Substitutions in a nanobody designed against an iron-sulfur cluster assembly accessory protein

The target is the iron-sulfur cluster assembly accessory protein from a Gammaproteobacteria bacterium.

Target sequence: MLTITADAAAFIRQSAEQGNAQGLSLRVAAQRKESGEIEYAIGFDEATDDDIEFKTADVKVIVSPVYADLLQNCVMDYAEITPGERRIIFMNPNDPAYVPPTNVSGDVPQK

Starting nanobody (VHH), numbered sequentially along the chain: EVQLVESGGGLVQAGGSLRLSCAASGSISSISARRWYRQAPGKQRELVASISFDGSIKYVDSVKGRFTISRDNAENTLYLQMNSLKPEDTAVYYCWDSPMNLPLKTYWGQGTQVTVSS

Modelled complex:
Amino acid sequence: MLTITADAAAFIRQSAEQGNAQGLSLRVAAQRKESGEIEYAIGFDEATDDDIEFKTADVKVIVSPVYADLLQNCVMDYAEITPGERRIIFMNPNDPAYVPPTNVSGDVPQK
Amino acid sequence: EVQLVESGGGLVQAGGSLRLSCAASGSISSISARRWYRQAPGKQRELVASISFDGSIKYVDSVKGRFTISRDNAENTLYLQMNSLKPEDTAVYYCWDSPMNLPLKTYWGQGTQVTVSS
């Protein structure tokens, strides 16, 4: 199951208000690339009959059953990765690009 | 960055037809949720028709059977075919786009005027 942090939820709600999308759900898409890494995309959309629908951090989320397994145990956050710039990130154990927090080799905490 | 430009509006007699286009410029995903809205003078902007990311289509009841929304992903263009037009369809028509991207931005076109005379 994909979860969303409070910071990501606040950003999503603000984006929905600014984009006239308050009545829509957040579509989260994922695709495994040839490298084995996962490519993510998000947008506002209406749910269709085949979508998996759920609510997390008071955000309505839709995902396709085709790629839902790629998002299992994934956490979506909104964090400052580059100084002065916050962005949506995916902390996803299914993604070979992800370095989990228990790996303490870095000099900056990771989420 | 995405810019949306509507065209195809104009003056038409009741019962006539118009085809609106909304061309998207910039490097955008070929898959997005897209909508047509309209705003009559002194009224709030209202949804007319939508296409979800997977291609599912919805219409407001007042236009069902008369309007057809479609898209051409190769040309990044959204269409609204409007048949059997009525004076109450008079409005500025806007396209709206929510591309699948990580900035989570949405975009509006500038609008195109549709006027239906009785």

All structures and effects on binding described here are computed, and none has been measured.

The first candidate carries S52R in CDR2, replacing a serine that hydrogen-bonds to target D45. Predicted binding is reduced. The arginine lies against target D45, E46 and T48 without making that hydrogen bond, and in this background its broader contact apparently does not repay the loss. The starting sequence remains the working design.

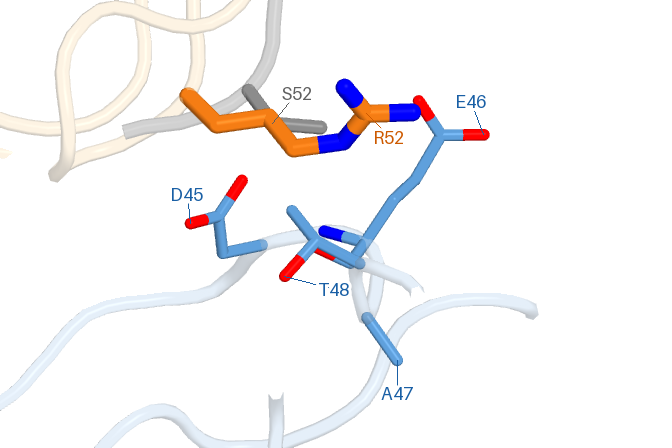
S52R beside target D45, E46, A47 and T48, with the old side chain in gray, the new one in orange and target residues in blue. Dashes in these pictures mark polar contacts in a single prediction; the discussion ignores those that don't recur across predictions.

In CDR3, L102P replaces a leucine that rests on target I42 and F90. The substitution is computed to be unfavorable and is dropped. Proline makes no lasting contact, binder N101 loses its main-chain hydrogen bond with target I42, and binder S98 no longer packs against target F44. Besides removing a hydrophobic contact, the constrained proline backbone may pull the loop out of line with the target strand.

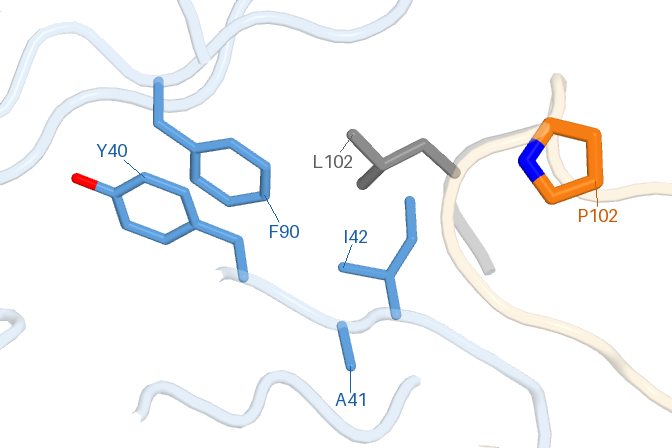
L102P with target Y40, A41, I42 and F90.

L102Q exchanges the same leucine, with its contacts to target I42 and F90, for a polar amide. This candidate underperforms in silico and is not kept. The glutamine finds no stable partner, and the packing of binder S98 against target F44 is lost. In this setting, nonpolar contact seems to be given up with nothing in return.

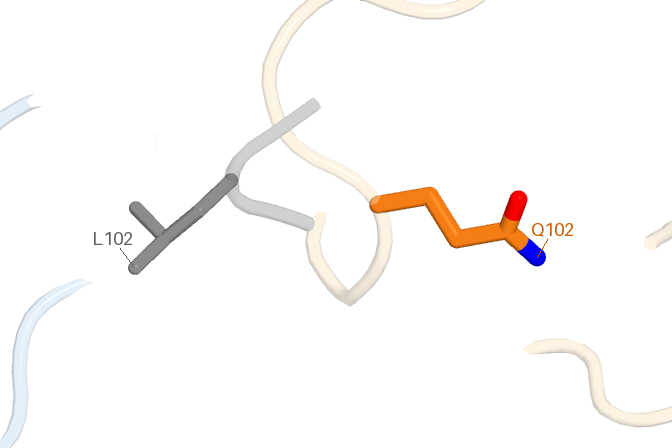
L102Q, with the earlier binder superposed on the new pose and no target residue near enough to draw.

S56T adds a methyl group to a CDR2 serine that only grazes target T48. Predicted binding is essentially unchanged. Threonine is just as marginal a neighbor of that residue, which suggests that this position at the rim has little stake in so small a change. The working design keeps S56.

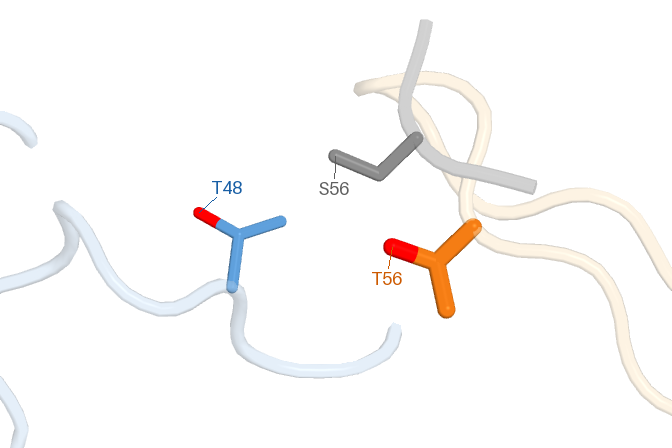
S56T next to target T48.

The next candidate is S50R+K58I+S98G+L104F. Binder S50 brushes target E46, K58 forms a salt bridge with it, and S98 lies against target F44 and hydrogen-bonds to its backbone. Binder L104 sits among target F11, I12, S15, L26, I42, G43 and F44, in a largely hydrophobic pocket between a helix and the strands. The combination is far inferior by the score and is discarded. It cannot be placed reliably on the target, so its contacts are unknown. A lost salt bridge, a looser loop or a crowded pocket could each contribute, and no one substitution can be blamed.

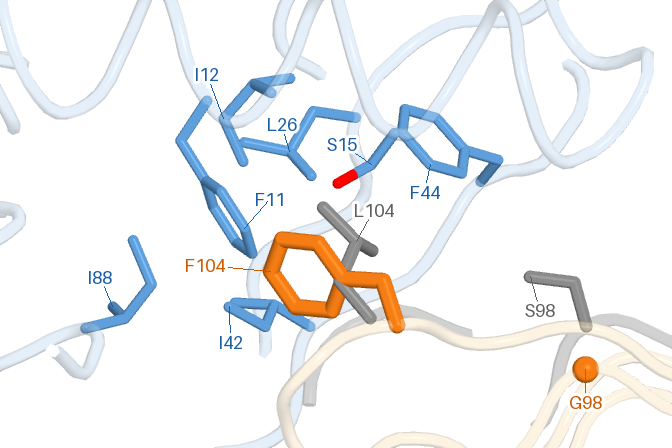
L104F and S98G with target F11, I12, S15, L26, I42, F44 and I88.

P99L alters a CDR3 proline that has only glancing contact with target I42 and G43. Predicted binding is sharply reduced, and P99 stays. No dependable bound arrangement emerges. Such light contacts do not explain the size of the effect; the proline may shape the loop, or there may be too little room for leucine.

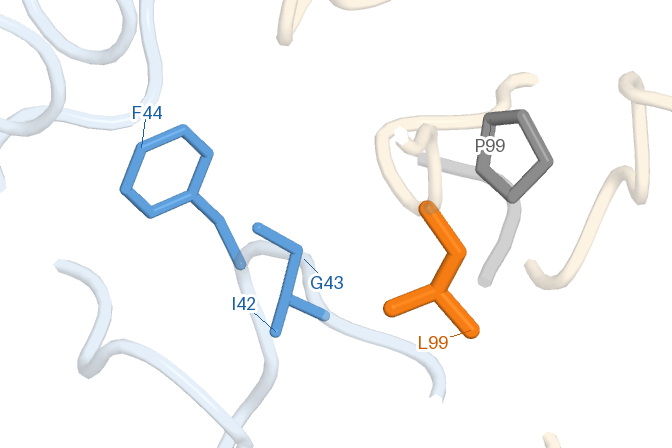
P99L with target I42, G43 and F44.

S98Y puts an aromatic ring in place of the serine that contacts target F44 and bonds to its backbone. It is computed to be strongly unfavorable and is set aside. The placement of the nanobody becomes uncertain. A position so near the target main chain probably cannot house tyrosine, whose hydroxyl lies too far out to stand in for that of serine.

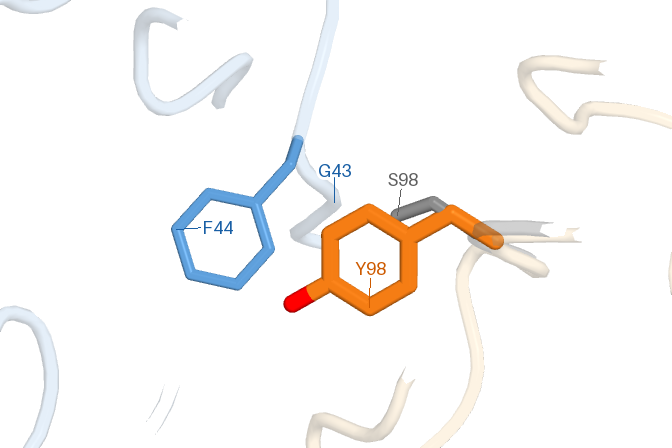
S98Y overlaid on the earlier design's pose, with target G43 and F44.

S52R+D54S+N101G+L102Q changes CDR2 and CDR3 together. Binder S52 hydrogen-bonds to target D45, and D54 touches and hydrogen-bonds to target T48. Binder N101 pairs backbone to backbone with target I42, while L102 rests on target I42 and F90. Predicted binding is improved, and this candidate becomes the working design. R52 now lies along target E46 and T48, S54 only skims T48, and G101 preserves the main-chain bond. Q102 contacts target I42, R87 and I88 and hydrogen-bonds to the I88 backbone. Elsewhere, binder F53 gains contact with target F44, and binder A33 eases away from target D45. Since S52R and L102Q are each unfavorable alone, context evidently matters. Glycine may give the loop the freedom to seat the glutamine, but no candidate isolates that effect.

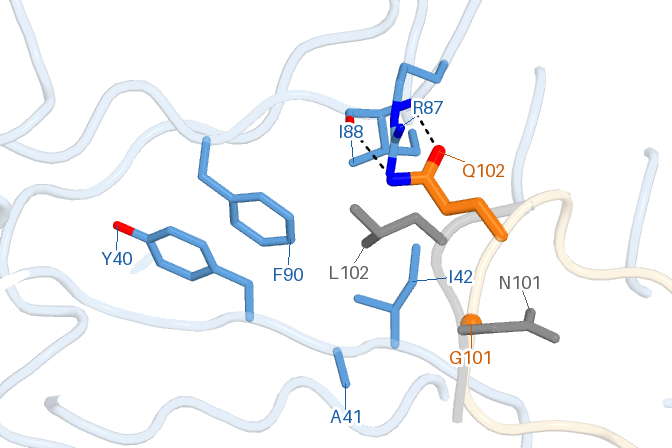
L102Q and N101G with target Y40, A41, I42, R87, I88 and F90.

M100L replaces a CDR3 methionine that, in the working design, touches target R27 and A41. The candidate outperforms in silico, and L100 is carried forward. Leucine lies against target A41 and I42. Its branched, less flexible side chain may fit this nonpolar stretch of strand with a smaller loss of freedom on binding.

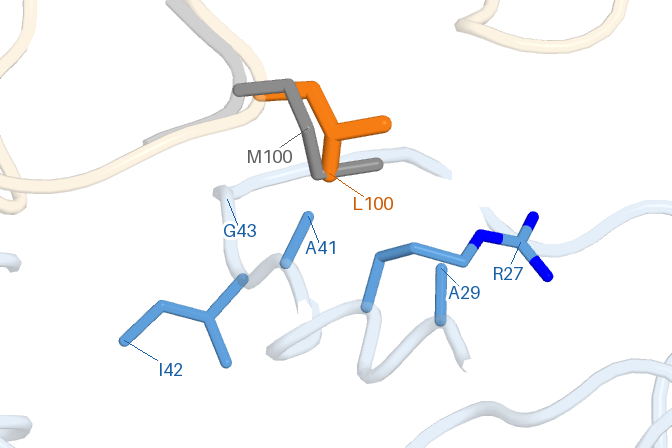
M100L with target R27, A29, A41, I42 and G43.

In R34K+R52S+L100M+Q102Y, the original R34 has no persistent target contact, whereas R52 lies on target E46 and T48 and now bonds to the A47 backbone. Binder L100 covers target A41 and I42, and Q102 meets target I42, R87 and I88, bonding to the backbone of the last. Predicted binding is greatly reduced, and none of these substitutions is kept. S52 retains only target E46, M100 only A41, and Y102 touches R87 and I88 without the hydrogen bond. Binder I31 picks up target R27, A41 and I42, while binder F53 stops packing against target G43, F44 and D45. The nanobody appears to shift as its backbone bonds are lost, although the individual effects cannot be separated.

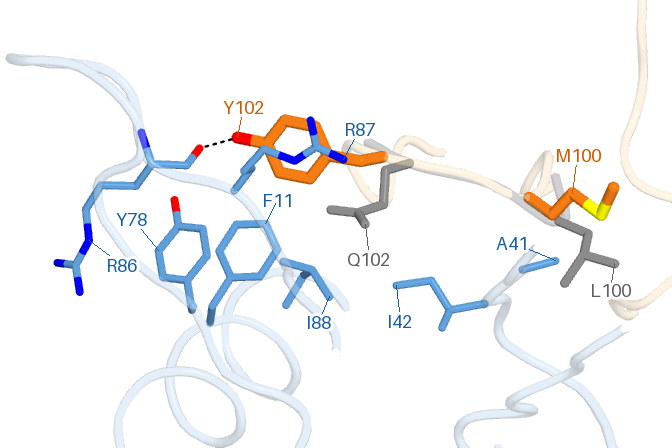
Q102Y and L100M with target F11, A41, I42, Y78, R86, R87 and I88.

I31S changes a CDR1 isoleucine that does not consistently touch the target. The result is inferior by the score, so I31 is retained. Serine is equally detached, and the only gain is packing between binder S98 and target F44. The contacts do not account for this outcome; isoleucine may help support the nanobody's own loops.

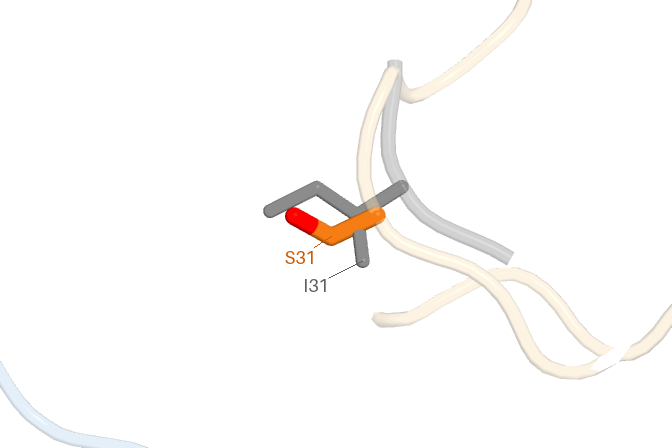
I31S, with no target residue close enough to be shown.

P103I replaces a CDR3 proline that has no regular target partner. This substitution is computed to be unfavorable and is not adopted. Isoleucine makes only faint contact with target I42. Its neighbor Q102 loses target I42, R87 and the bond to I88, and bonds to the target Y40 backbone instead. Binder L100 and T106 gain packing with target R27 and G19, respectively, apparently too little to compensate. The proline probably serves to orient Q102.

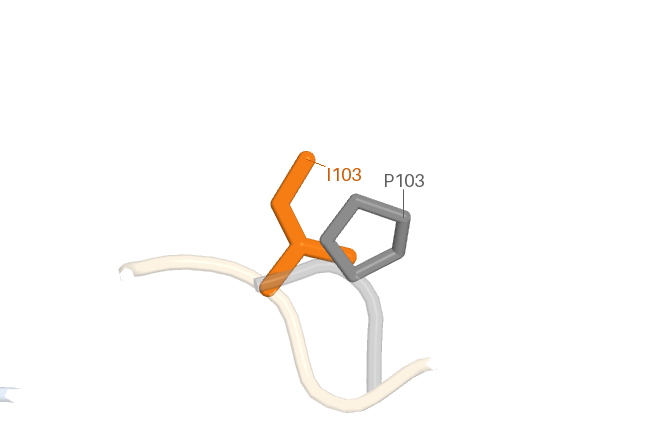
P103I, with no target residue within drawing range.

T106V swaps a hydroxyl for a methyl group on a CDR3 threonine that hydrogen-bonds to the backbone of target G19. The candidate performs about the same in silico, and T106 stays. Valine lies against target G19 and F44, and binder S98 also gains packing with F44. The added nonpolar contact seems roughly to offset the missing hydrogen bond.

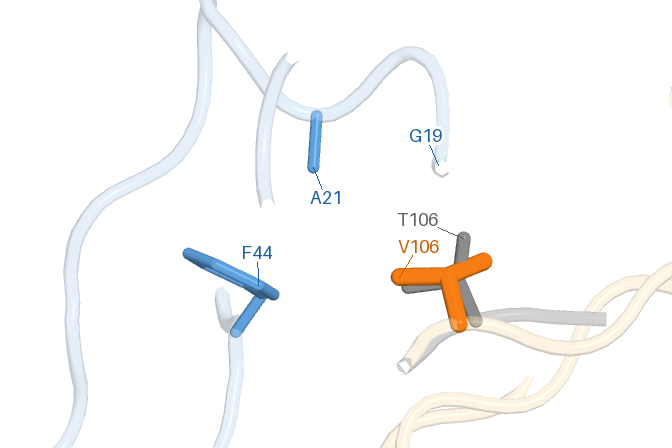
T106V with target G19, A21 and F44.

A33L+R35Y+P99S+G101S spans CDR1 and CDR3. Binder A33 lightly touches target F44 and D45, and R35 rests on target L24 while forming a salt bridge with E46. Binder P99 grazes target I42 and G43, and G101 makes the main-chain bond with I42. This candidate underperforms by a wide margin in silico and is discarded. Its complex is too uncertain for contacts to be read. Loss of the charge pair, crowding at position 33 and an altered CDR3 shape are all plausible causes.

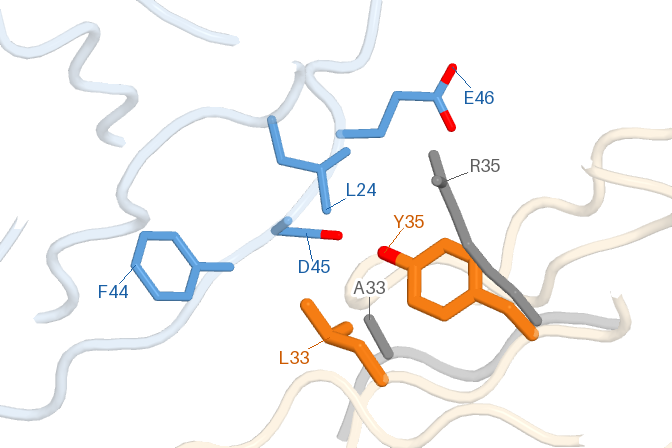
R35Y and A33L overlaid on the earlier design's pose, with target L24, F44, D45 and E46.

L100S puts a small polar residue in place of the leucine lying on target A41 and I42. Predicted binding is reduced, and the leucine is kept. Serine scarcely reaches target A41, I42 and G43. Binder L104 loses target G43 and binder W108 loses target N20, although binder A33 and T106 gain packing with target D45 and G19, respectively. Taken with M100L, this suggests that position 100 needs enough nonpolar bulk to cover the strand.

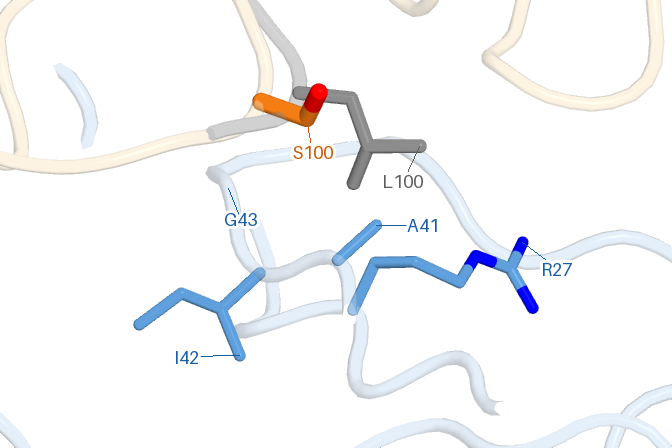
L100S with target R27, A41, I42 and G43.

R35T shortens and neutralizes the CDR1 arginine that contacts target L24 and pairs with target E46. It is computed to be highly unfavorable and is dropped. No trustworthy bound structure is obtained. Threonine cannot form the salt bridge and is probably too short to reach the leucine.

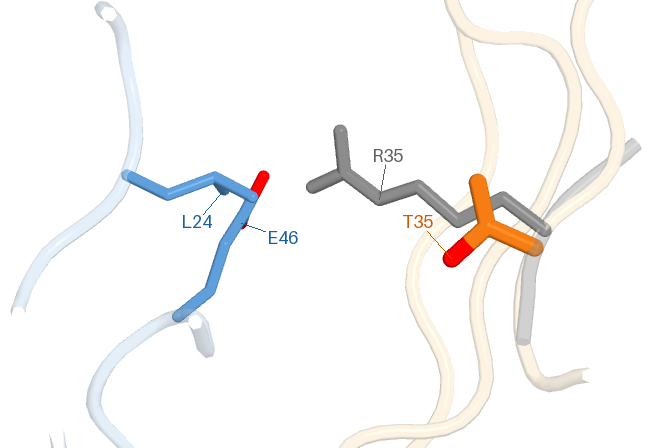
R35T with target L24 and E46.

R35K keeps the positive charge of that same arginine, which spans target L24 and E46. The candidate is much inferior by the score, and R35 remains. Lysine preserves the salt bridge but loses the contact with target L24. Binder F53 also loses target F44, and binder W108 loses target N20, while binder S98 gains packing with F44, and T106 with both G19 and F44. Charge alone therefore seems insufficient, and the reach and flat guanidinium group of arginine may be needed to engage both partners.

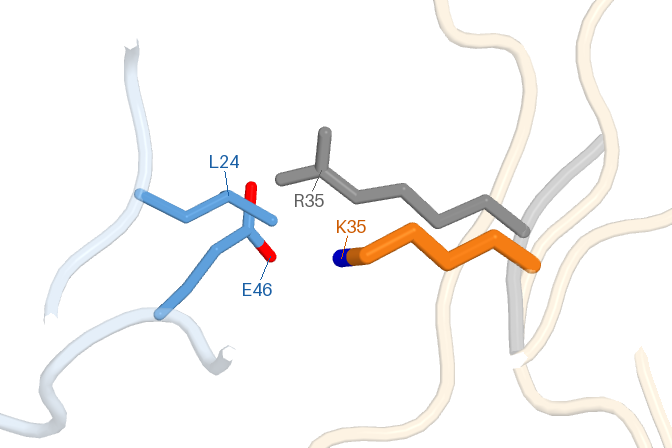
R35K with target L24 and E46.

F53V trims a CDR2 phenylalanine that touches target R27, G43, F44 and D45 and hydrogen-bonds to D45 through its own backbone. Predicted binding is improved, and the substitution joins the working design. Valine keeps target R27, D45 and the hydrogen bond while giving up G43 and F44. New packing appears between binder A33 and target D45, binder S98 and target F44, and binder L100 and target R27. The smaller side chain may let the surrounding loops settle closer.

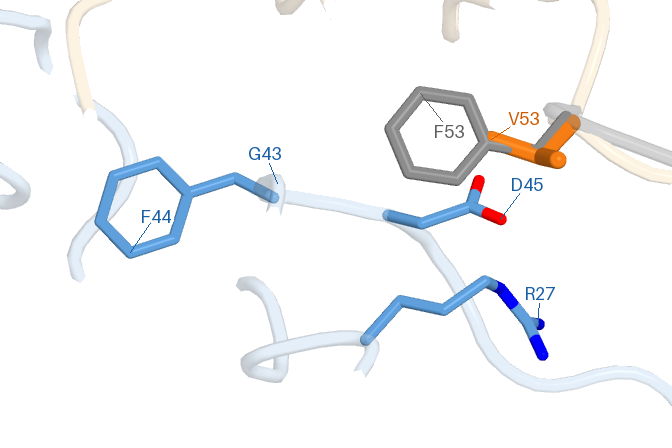
F53V with target R27, G43, F44 and D45.

The best design overall is S52R+F53V+D54S+M100L+N101G+L102Q, whose predicted binding is greatly improved over the start and whose interface is modelled with confidence.

Final sequence: EVQLVESGGGLVQAGGSLRLSCAASGSISSISARRWYRQAPGKQRELVASIRVSGSIKYVDSVKGRFTISRDNAENTLYLQMNSLKPEDTAVYYCWDSPLGQPLKTYWGQGTQVTVSS

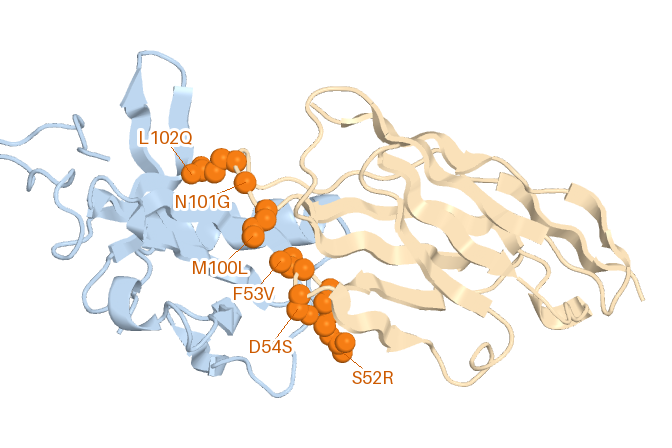
The whole final complex, with the target in pale blue, the binder in pale orange and the side chains that differ from the start as orange spheres.

Against this target, the predictions favor a CDR3 that follows the target strand from A41 to F44. Binder L104 fills the adjoining hydrophobic pocket, though it is never varied alone. Position 100 favors leucine over methionine or serine, and position 98 favors a small hydrogen-bonding serine over tyrosine. Binder G101 and Q102 bond to the target backbone at I42 and I88, but are supported only as a set with R52 and S54. Near the target helix, binder W96, T106 and W108 bond to the backbone of target G19, with valine tolerated at 106.

At the acidic patch, the predictions favor basic side chains around target E46, supplied by binder R35, R52 and K58, with arginine specifically preferred at 35. Beside target D45, a compact valine at binder position 53 does better than phenylalanine. The predictions argue against replacing R35 even with lysine, putting a large ring at 98, shrinking 100 to serine, or introducing proline, or glutamine on its own, at 102. They also favor keeping binder I31, P99 and P103, which hardly touch the target but may hold the loops in shape.